# Side-chain substitutions in a minibinder against an ANTAR domain-containing protein

The surface this binder covers is a patch of helices and loops on an ANTAR domain-containing protein from Microbacterium. It mixes leucine, valine, phenylalanine and proline with polar and charged side chains. The binder is a helical miniprotein of 78 residues that meets it mainly through helices 2 and 4.

Target sequence: MTSDRAQTIDHHHDPSDRSERQSTCIRLAQARLAAFVESTADDVDETSDAAVTALRSAVSSGADLDRISAELEVSTGAIQAIVDGSVPLRSLHPDDRLRPRT

Starting binder sequence: PSAAELRRRFYELFRELLPESMSPSAIYFLAAVAYHEFAERYSPARMVRGLERVLRRHGKRMSPIEAFRLLERELAAA

A model of the two together, with the target as the first chain:
Amino acid sequence: MTSDRAQTIDHHHDPSDRSERQSTCIRLAQARLAAFVESTADDVDETSDAAVTALRSAVSSGADLDRISAELEVSTGAIQAIVDGSVPLRSLHPDDRLRPRT
Amino acid sequence: PSAAELRRRFYELFRELLPESMSPSAIYFLAAVAYHEFAERYSPARMVRGLERVLRRHGKRMSPIEAFRLLERELAAA
């Protein structure tokens, strides 16, 4: 009843609970990317960092890259490049003035 | 045409393939993502011509992922 449930991590191994956490992580990544896309010079660094962190969390949640790709409408290659840091997310900002160039 | 002009033209063509209901900022973000992905393998001029062919053959109102896949197919066919 009490102590067994309190210390178990069965929530993470339960297929429906894991699927719900994965969906939550993907929705958060969507929201943070939307905030980044709509950001201004004052907050583009903050929104960029938050979006990368949220995308990493979605990948770490165990969701398949193909699923994340389909829900975000971003290729699996781009997701990996952003998560790995090989393509800085800020370099993909829709406003040329907010991209990292001197 | 300069690389910057070709990039802007790529973004405009990519936008033409997508539903008008999508926000412009979301479209330009997705266009930038696609551009970076293909630019590793293809010249900007070839990418623009590929999008022109996709638009001509398939028209408009496709999802961003479908647009990406159709362009990938056009570029690989050469």
């Amino acid at each position: 009843m009490t102590s067994d449930r309190a210390q178990t991590i069965d929530h993470h191994h339960d297929p429906s609970d894991r699927s719900e956490r994965q969906s939550t992580c993907i929705r958060l990544a969507q929201a943070r990317l939307a905030a980044f896309v709509e950001s201004t010079a004052d907050d583009v660094d903050e929104t960029s960092d938050a979006a990368v962190t949220a995308l990493r969390s979605a990948v770490s949640s165990g969701a398949d890259l193909d699923r994340i790709s389909a829900e975000l409408e971003v290729s699996t290659g781009a997701i990996q490049a952003i998560v790995d840091g090989s393509v800085p997310l800020r370099s993909l900002h829709p406003d040329d003035r907010l991209r990292p160039r001197t | 045409p300069s690389a910057a002009e070709l990039r802007r033209r790529f973004y405009e063509l990519f936008r033409e393939l997508l539903p008008e209901s999508m926000s412009p900022s979301a479209i330009y973000f997705l266009a930038a993502v696609a551009y970076h992905e293909f630019a590793e393998r293809y010249s900007p001029a070839r990418m623009v011509r590929g999008l022109e062919r996709v638009l001509r053959r398939h028209g408009k109102r496709m999802s961003p992922i479908e647009a990406f896949r159709l362009l990938e197919r056009e570029l690989a066919a050469a």

Every structure and binding outcome here comes from computation, not measurement. Each variant is made from, and compared with, the best design so far, called the template.

## E37V

What does E37V do to binding? It is predicted to impair it severely. In the template, E37 on binder helix 2 hydrogen-bonds to target S75 and the backbone of target A78. The variant cannot be placed reliably on the target. Valine's branched, nonpolar side chain may be a poor partner for these polar groups.

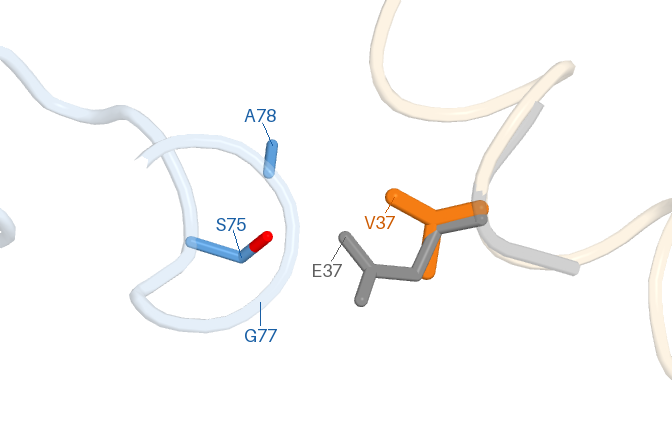
E37V is laid onto the template's pose near target S75, G77 and A78, with the old side chain gray, the new one orange and target residues blue. Each close-up shows one of several predicted models, with close polar atoms joined by dashes; the text goes by what most predictions agree on, which may be fewer bonds.

## P64K

Does the P64K variant retain, exceed or fall short of the template's binding? It falls far short in the prediction. P64 on binder helix 4 rests against target E73. Lysine could in principle pair with that glutamate, yet no dependable complex emerges, suggesting that proline's compact, rigid ring matters here.

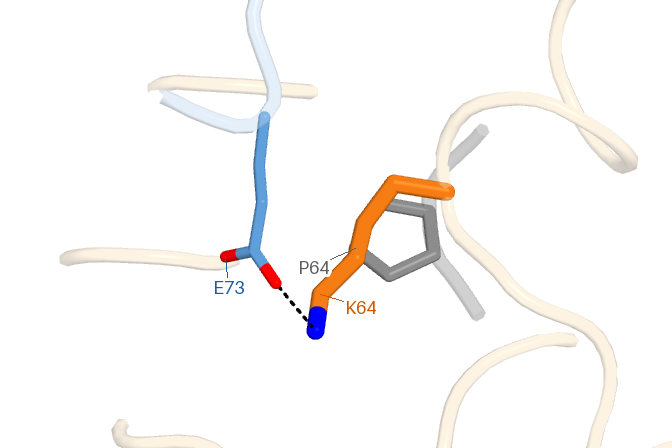
P64K is shown beside target E73.

## R7Q

How does R7Q alter the interaction with the target? The predicted interaction is greatly diminished. R7 on binder helix 1 lies near target R99, which is also positive. Glutamine removes that apparent repulsion, but the binder's placement becomes uncertain. The contacts do not explain the loss.

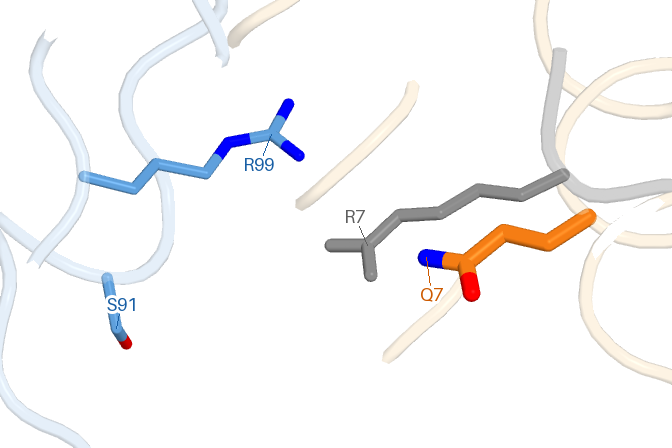
R7Q is shown with target S91 and R99.

## I65L

What is the effect of I65L on binding? Predicted binding improves greatly. I65 on binder helix 4 touches target E73, while leucine reaches both E73 and V74. Leucine branches farther from the backbone, which probably lets the same nonpolar bulk fit this target loop better. I65L joins the template.

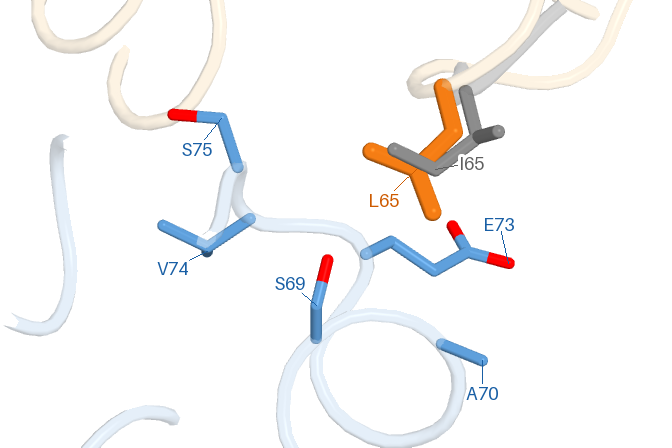
I65L is shown with target S69, A70, E73, V74 and S75.

## F29I

Does F29I match, surpass or trail the template? Its computed binding trails far behind. F29 on binder helix 2 nestles among target F36, V37, L89 and L92. With isoleucine, no convincing bound arrangement appears. A smaller, branched side chain probably cannot fill this hydrophobic site as the flat ring does.

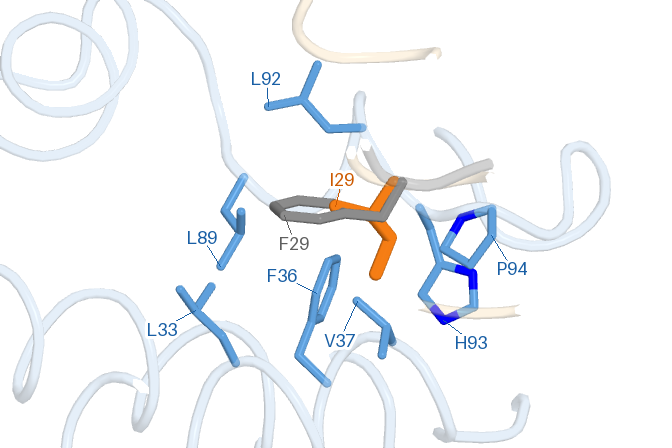
F29I is overlaid on the template's pose among target F36, V37, L89 and L92.

## M22N, S25L and F29V

How do M22N, S25L and F29V together change the interaction? They sharply diminish it in the prediction. In the template, binder loop residue M22 grazes target E73, binder S25 leans on target P94, and binder F29 occupies the hydrophobic site. The variant has no reliable placement. Losing the ring is a plausible cause, but the substitutions cannot be judged separately.

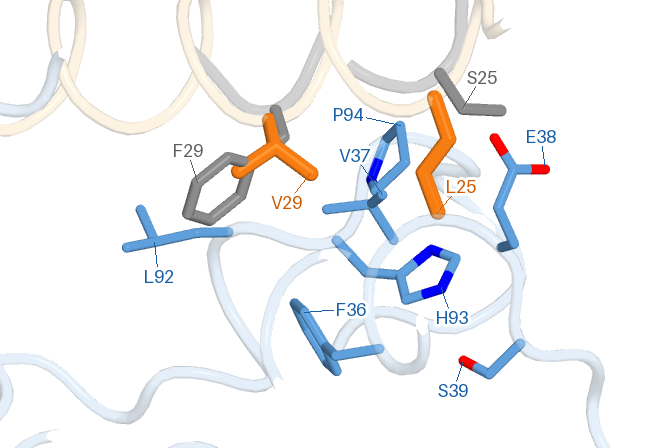
F29V and S25L are overlaid on the template's pose near target F36, V37, L92 and P94.

## S25R

What does S25R do to binding? It is predicted to improve it. Serine at this spot on binder helix 2 contacts target P94. Arginine keeps that contact, hydrogen-bonds to the backbone of target V37 and S39, and lies against target E38, forming a salt bridge. A long, positive side chain seems to suit this acidic edge. S25R is carried forward.

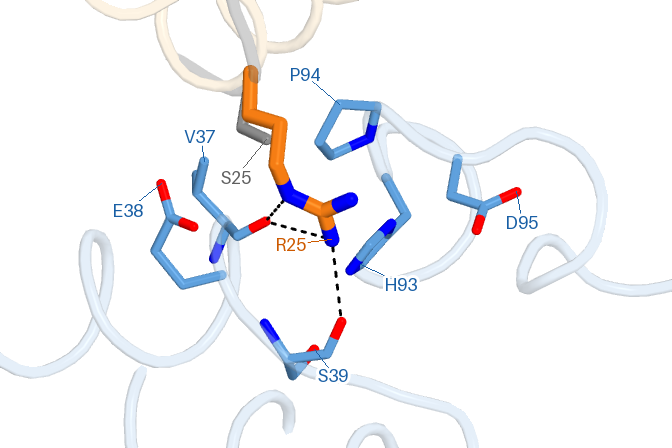
S25R is shown with target V37, E38, S39 and P94.

## A32L

How does the A32L variant compare with the template? Its predicted binding falls far short. A32 on binder helix 2 sits against target L92, and with leucine there the complex is no longer well defined. Alanine's methyl group may already use all the available room.

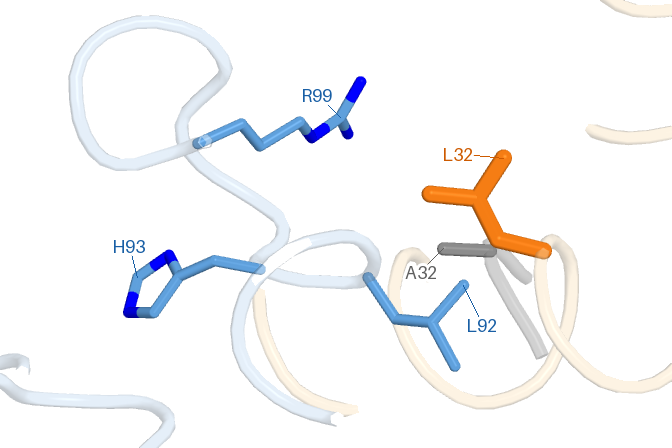
A32L is shown with target L92, H93 and R99.

## F29M

How does F29M alter the interaction? The modelled interaction is much weaker. Binder F29 contacts target F36, V37, L89, L92 and P94 in this template, whereas the methionine variant has no trustworthy placement. Methionine is hydrophobic but flexible, and probably cannot replace the ring's broad, rigid surface.

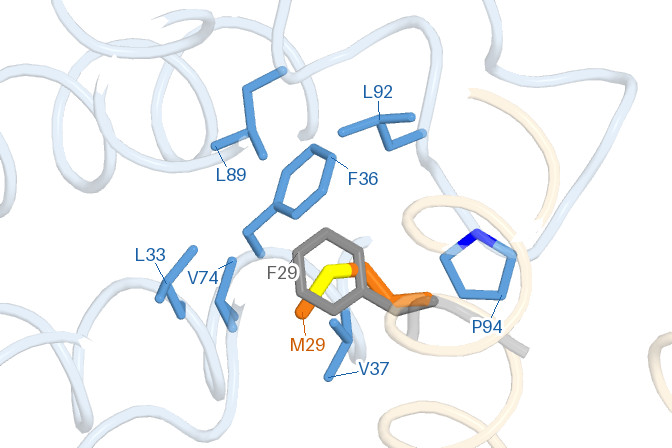
F29M is shown among target F36, V37, L89, L92 and P94.

## P64D

What is the effect of P64D on binding? Predicted binding is badly impaired. Binder P64 lies against target E73, and aspartate leaves the bound position uncertain. Charge repulsion may contribute, but lysine also fares poorly, so losing proline's shape is the more economical explanation.

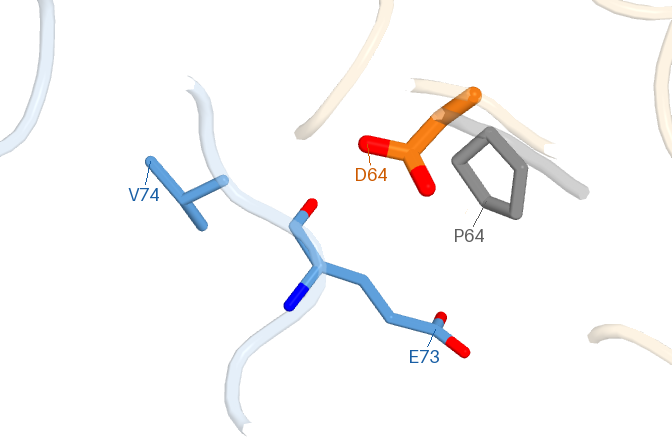
P64D is shown beside target E73 and V74.

## R25K

Does R25K retain, exceed or fall short of the template's binding? It roughly retains it in the prediction. Lysine still lies along target E38 and P94, but lacks arginine's salt bridge and backbone hydrogen bonds. Binder E37 also loses its packing against target A78. Length and positive charge may therefore matter more than those particular bonds. The template keeps R25.

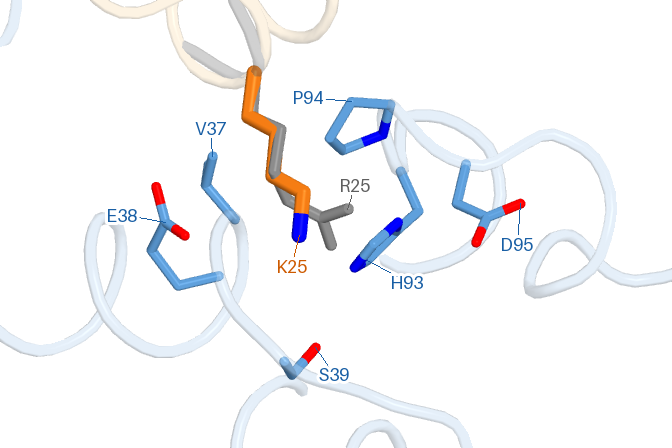
R25K is shown with target V37, E38, S39 and P94.

## F29H

How does F29H change the interaction? The computed interaction is greatly diminished. Binder F29 is seated among target F36, V37, L89, L92 and P94, but histidine yields no credible complex. Its ring, though aromatic, is probably too small and polar for these neighbours.

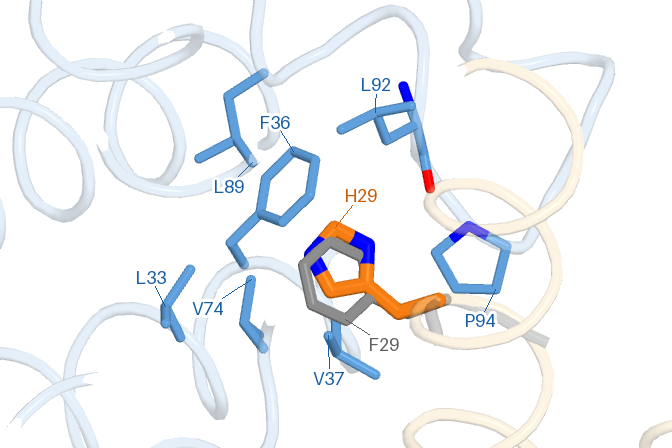
F29H is overlaid on the template's pose among target F36, V37, L89 and L92.

## Y11D, A26M and L65W

What do Y11D, A26M and L65W do to binding? Together they are predicted to impair it. On binder helix 1, Y11 brushes target R99, while aspartate makes no consistent contact. On helix 2, A26M turns a glancing touch of target V37 into packing against target A34 and V37. On helix 4, L65W trades close contact with target E73 and V74 for marginal contact with target S69 and E73. Tryptophan may be too bulky, though its effect is not isolated.

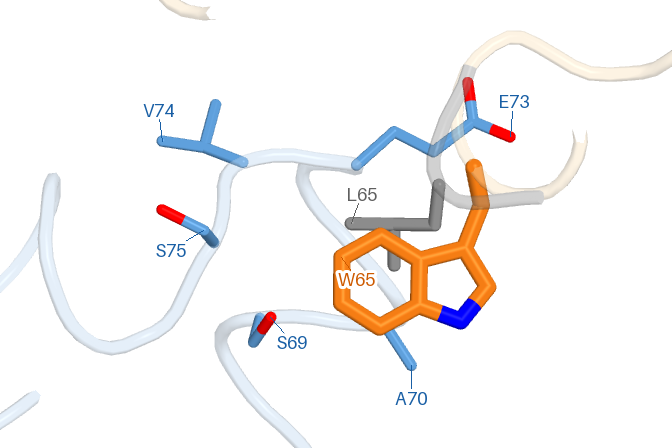
L65W is shown with target S69, A70, E73, V74 and S75.

## Y28R

Does Y28R match, surpass or trail the template? It surpasses it in predicted binding. Y28 on binder helix 2 rests on target P94. Arginine preserves that packing and adds a hydrogen bond to the proline's backbone, which may outweigh bringing a positive charge near target R99. Y28R enters the template.

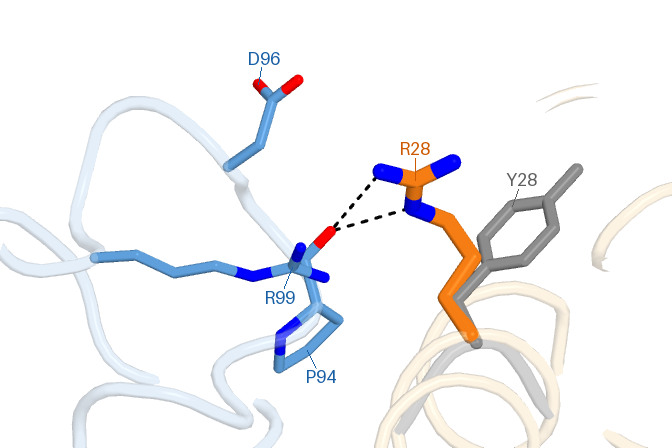
Y28R is shown with target P94, D96 and R99.

## R7D, R25S and F29V

How do R7D, R25S and F29V alter the interaction? The predicted interaction is far weaker. The substitutions reverse the binder's charge near target R99, remove the arginine that bonds to target V37, E38 and S39, and shrink the side chain in the hydrophobic site. No dependable complex results. Earlier variants give reason to suspect each change, so none can be singled out.

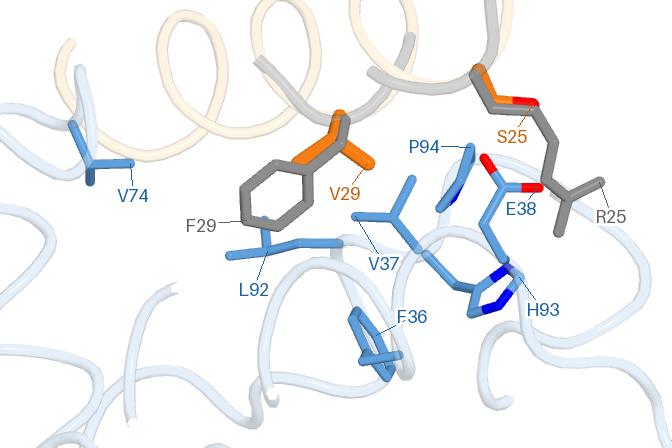
F29V and R25S are overlaid on the template's pose near target F36, V37, E38, L92 and P94.

## F29M on the template carrying Y28R

What does F29M do to binding once binder R28 is present? Predicted binding is again severely impaired. Binder F29 still contacts target F36, V37, L89, L92 and P94, and methionine again leaves the placement unresolved. The neighbouring arginine apparently cannot compensate for the missing ring.

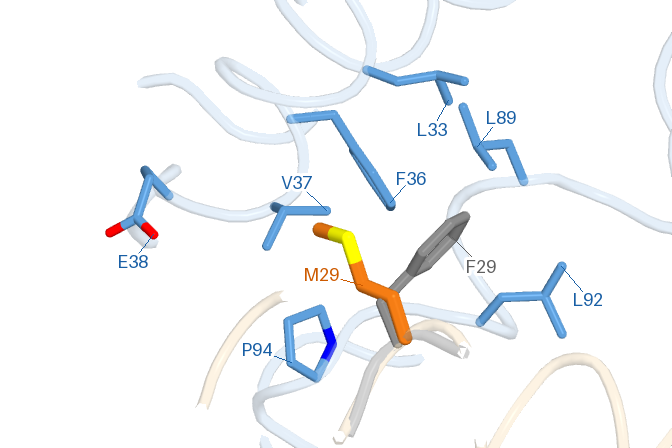
F29M is overlaid on the template's pose among target F36, V37, L89, L92 and P94.

## H36T, E37S and F68H

Does the variant with H36T, E37S and F68H retain, exceed or fall short of the template's binding? It is predicted to exceed it. On binder helix 2, T36 keeps histidine's contacts with target V87 and L92, while S37 only skims target S75 and A78, without glutamate's hydrogen bonds. On helix 4, H68 rests against target S75 as phenylalanine does.

Elsewhere, binder R25 loses its packing against target V37, binder R28 its hydrogen bond to target P94, and binder F29 its contact with that proline. The contacts do not explain the gain, and no single substitution can take the credit. All three are carried forward.

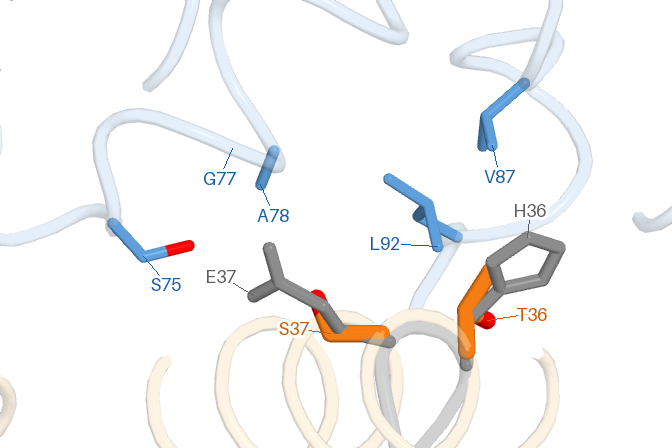
H36T and E37S are shown with target S75, G77, A78, V87 and L92.

## R61G

How does R61G alter the interaction? The computed interaction is greatly diminished. Neither arginine nor glycine at this binder loop position makes lasting contact with the target, so the contacts offer no explanation. Glycine may loosen the loop that positions helix 4. The template keeps R61.

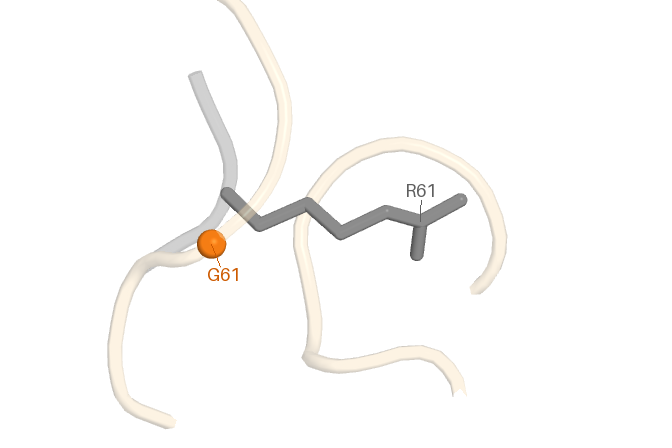
R61G is shown with no target residue close enough to draw.

## The resulting design

The best design overall carries S25R, Y28R, H36T, E37S, I65L and F68H. Its predicted binding is far better than that of the starting design, and its interface is modelled with confidence.

Final binder sequence: PSAAELRRRFYELFRELLPESMSPRAIRFLAAVAYTSFAERYSPARMVRGLERVLRRHGKRMSPLEAHRLLERELAAA

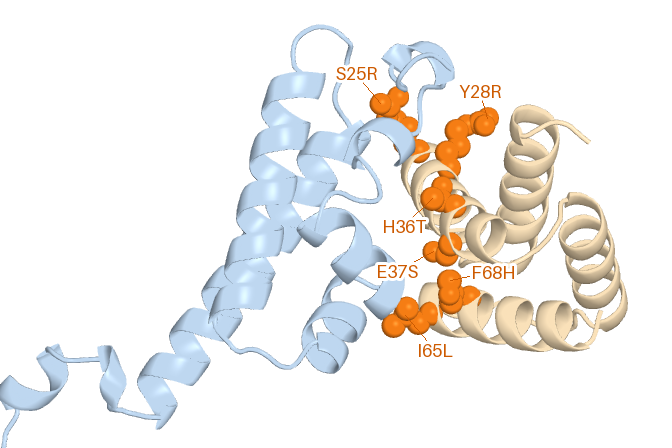
The whole final complex is shown with the target pale blue, the binder pale orange and the side chains that differ from the start as orange spheres.

## What this target wants from a binder

The predictions favor phenylalanine at binder position 29, seated among target L33, F36, V37, L89 and L92. Nearby, they favor a small alanine at 32 against target L92, a long positive side chain at 25 beside target E38, and arginine at 28 over target P94. On binder helix 4, they favor proline at 64 and leucine at 65, against the target loop holding E73 and V74. Binder T36, S37 and H68 are supported only as a group.

The predictions disfavor isoleucine, methionine or histidine at binder position 29, leucine's extra bulk at 32, valine at 37, and either charge at 64. They also favor keeping binder R7 and R61, whose value is not apparent from their contacts.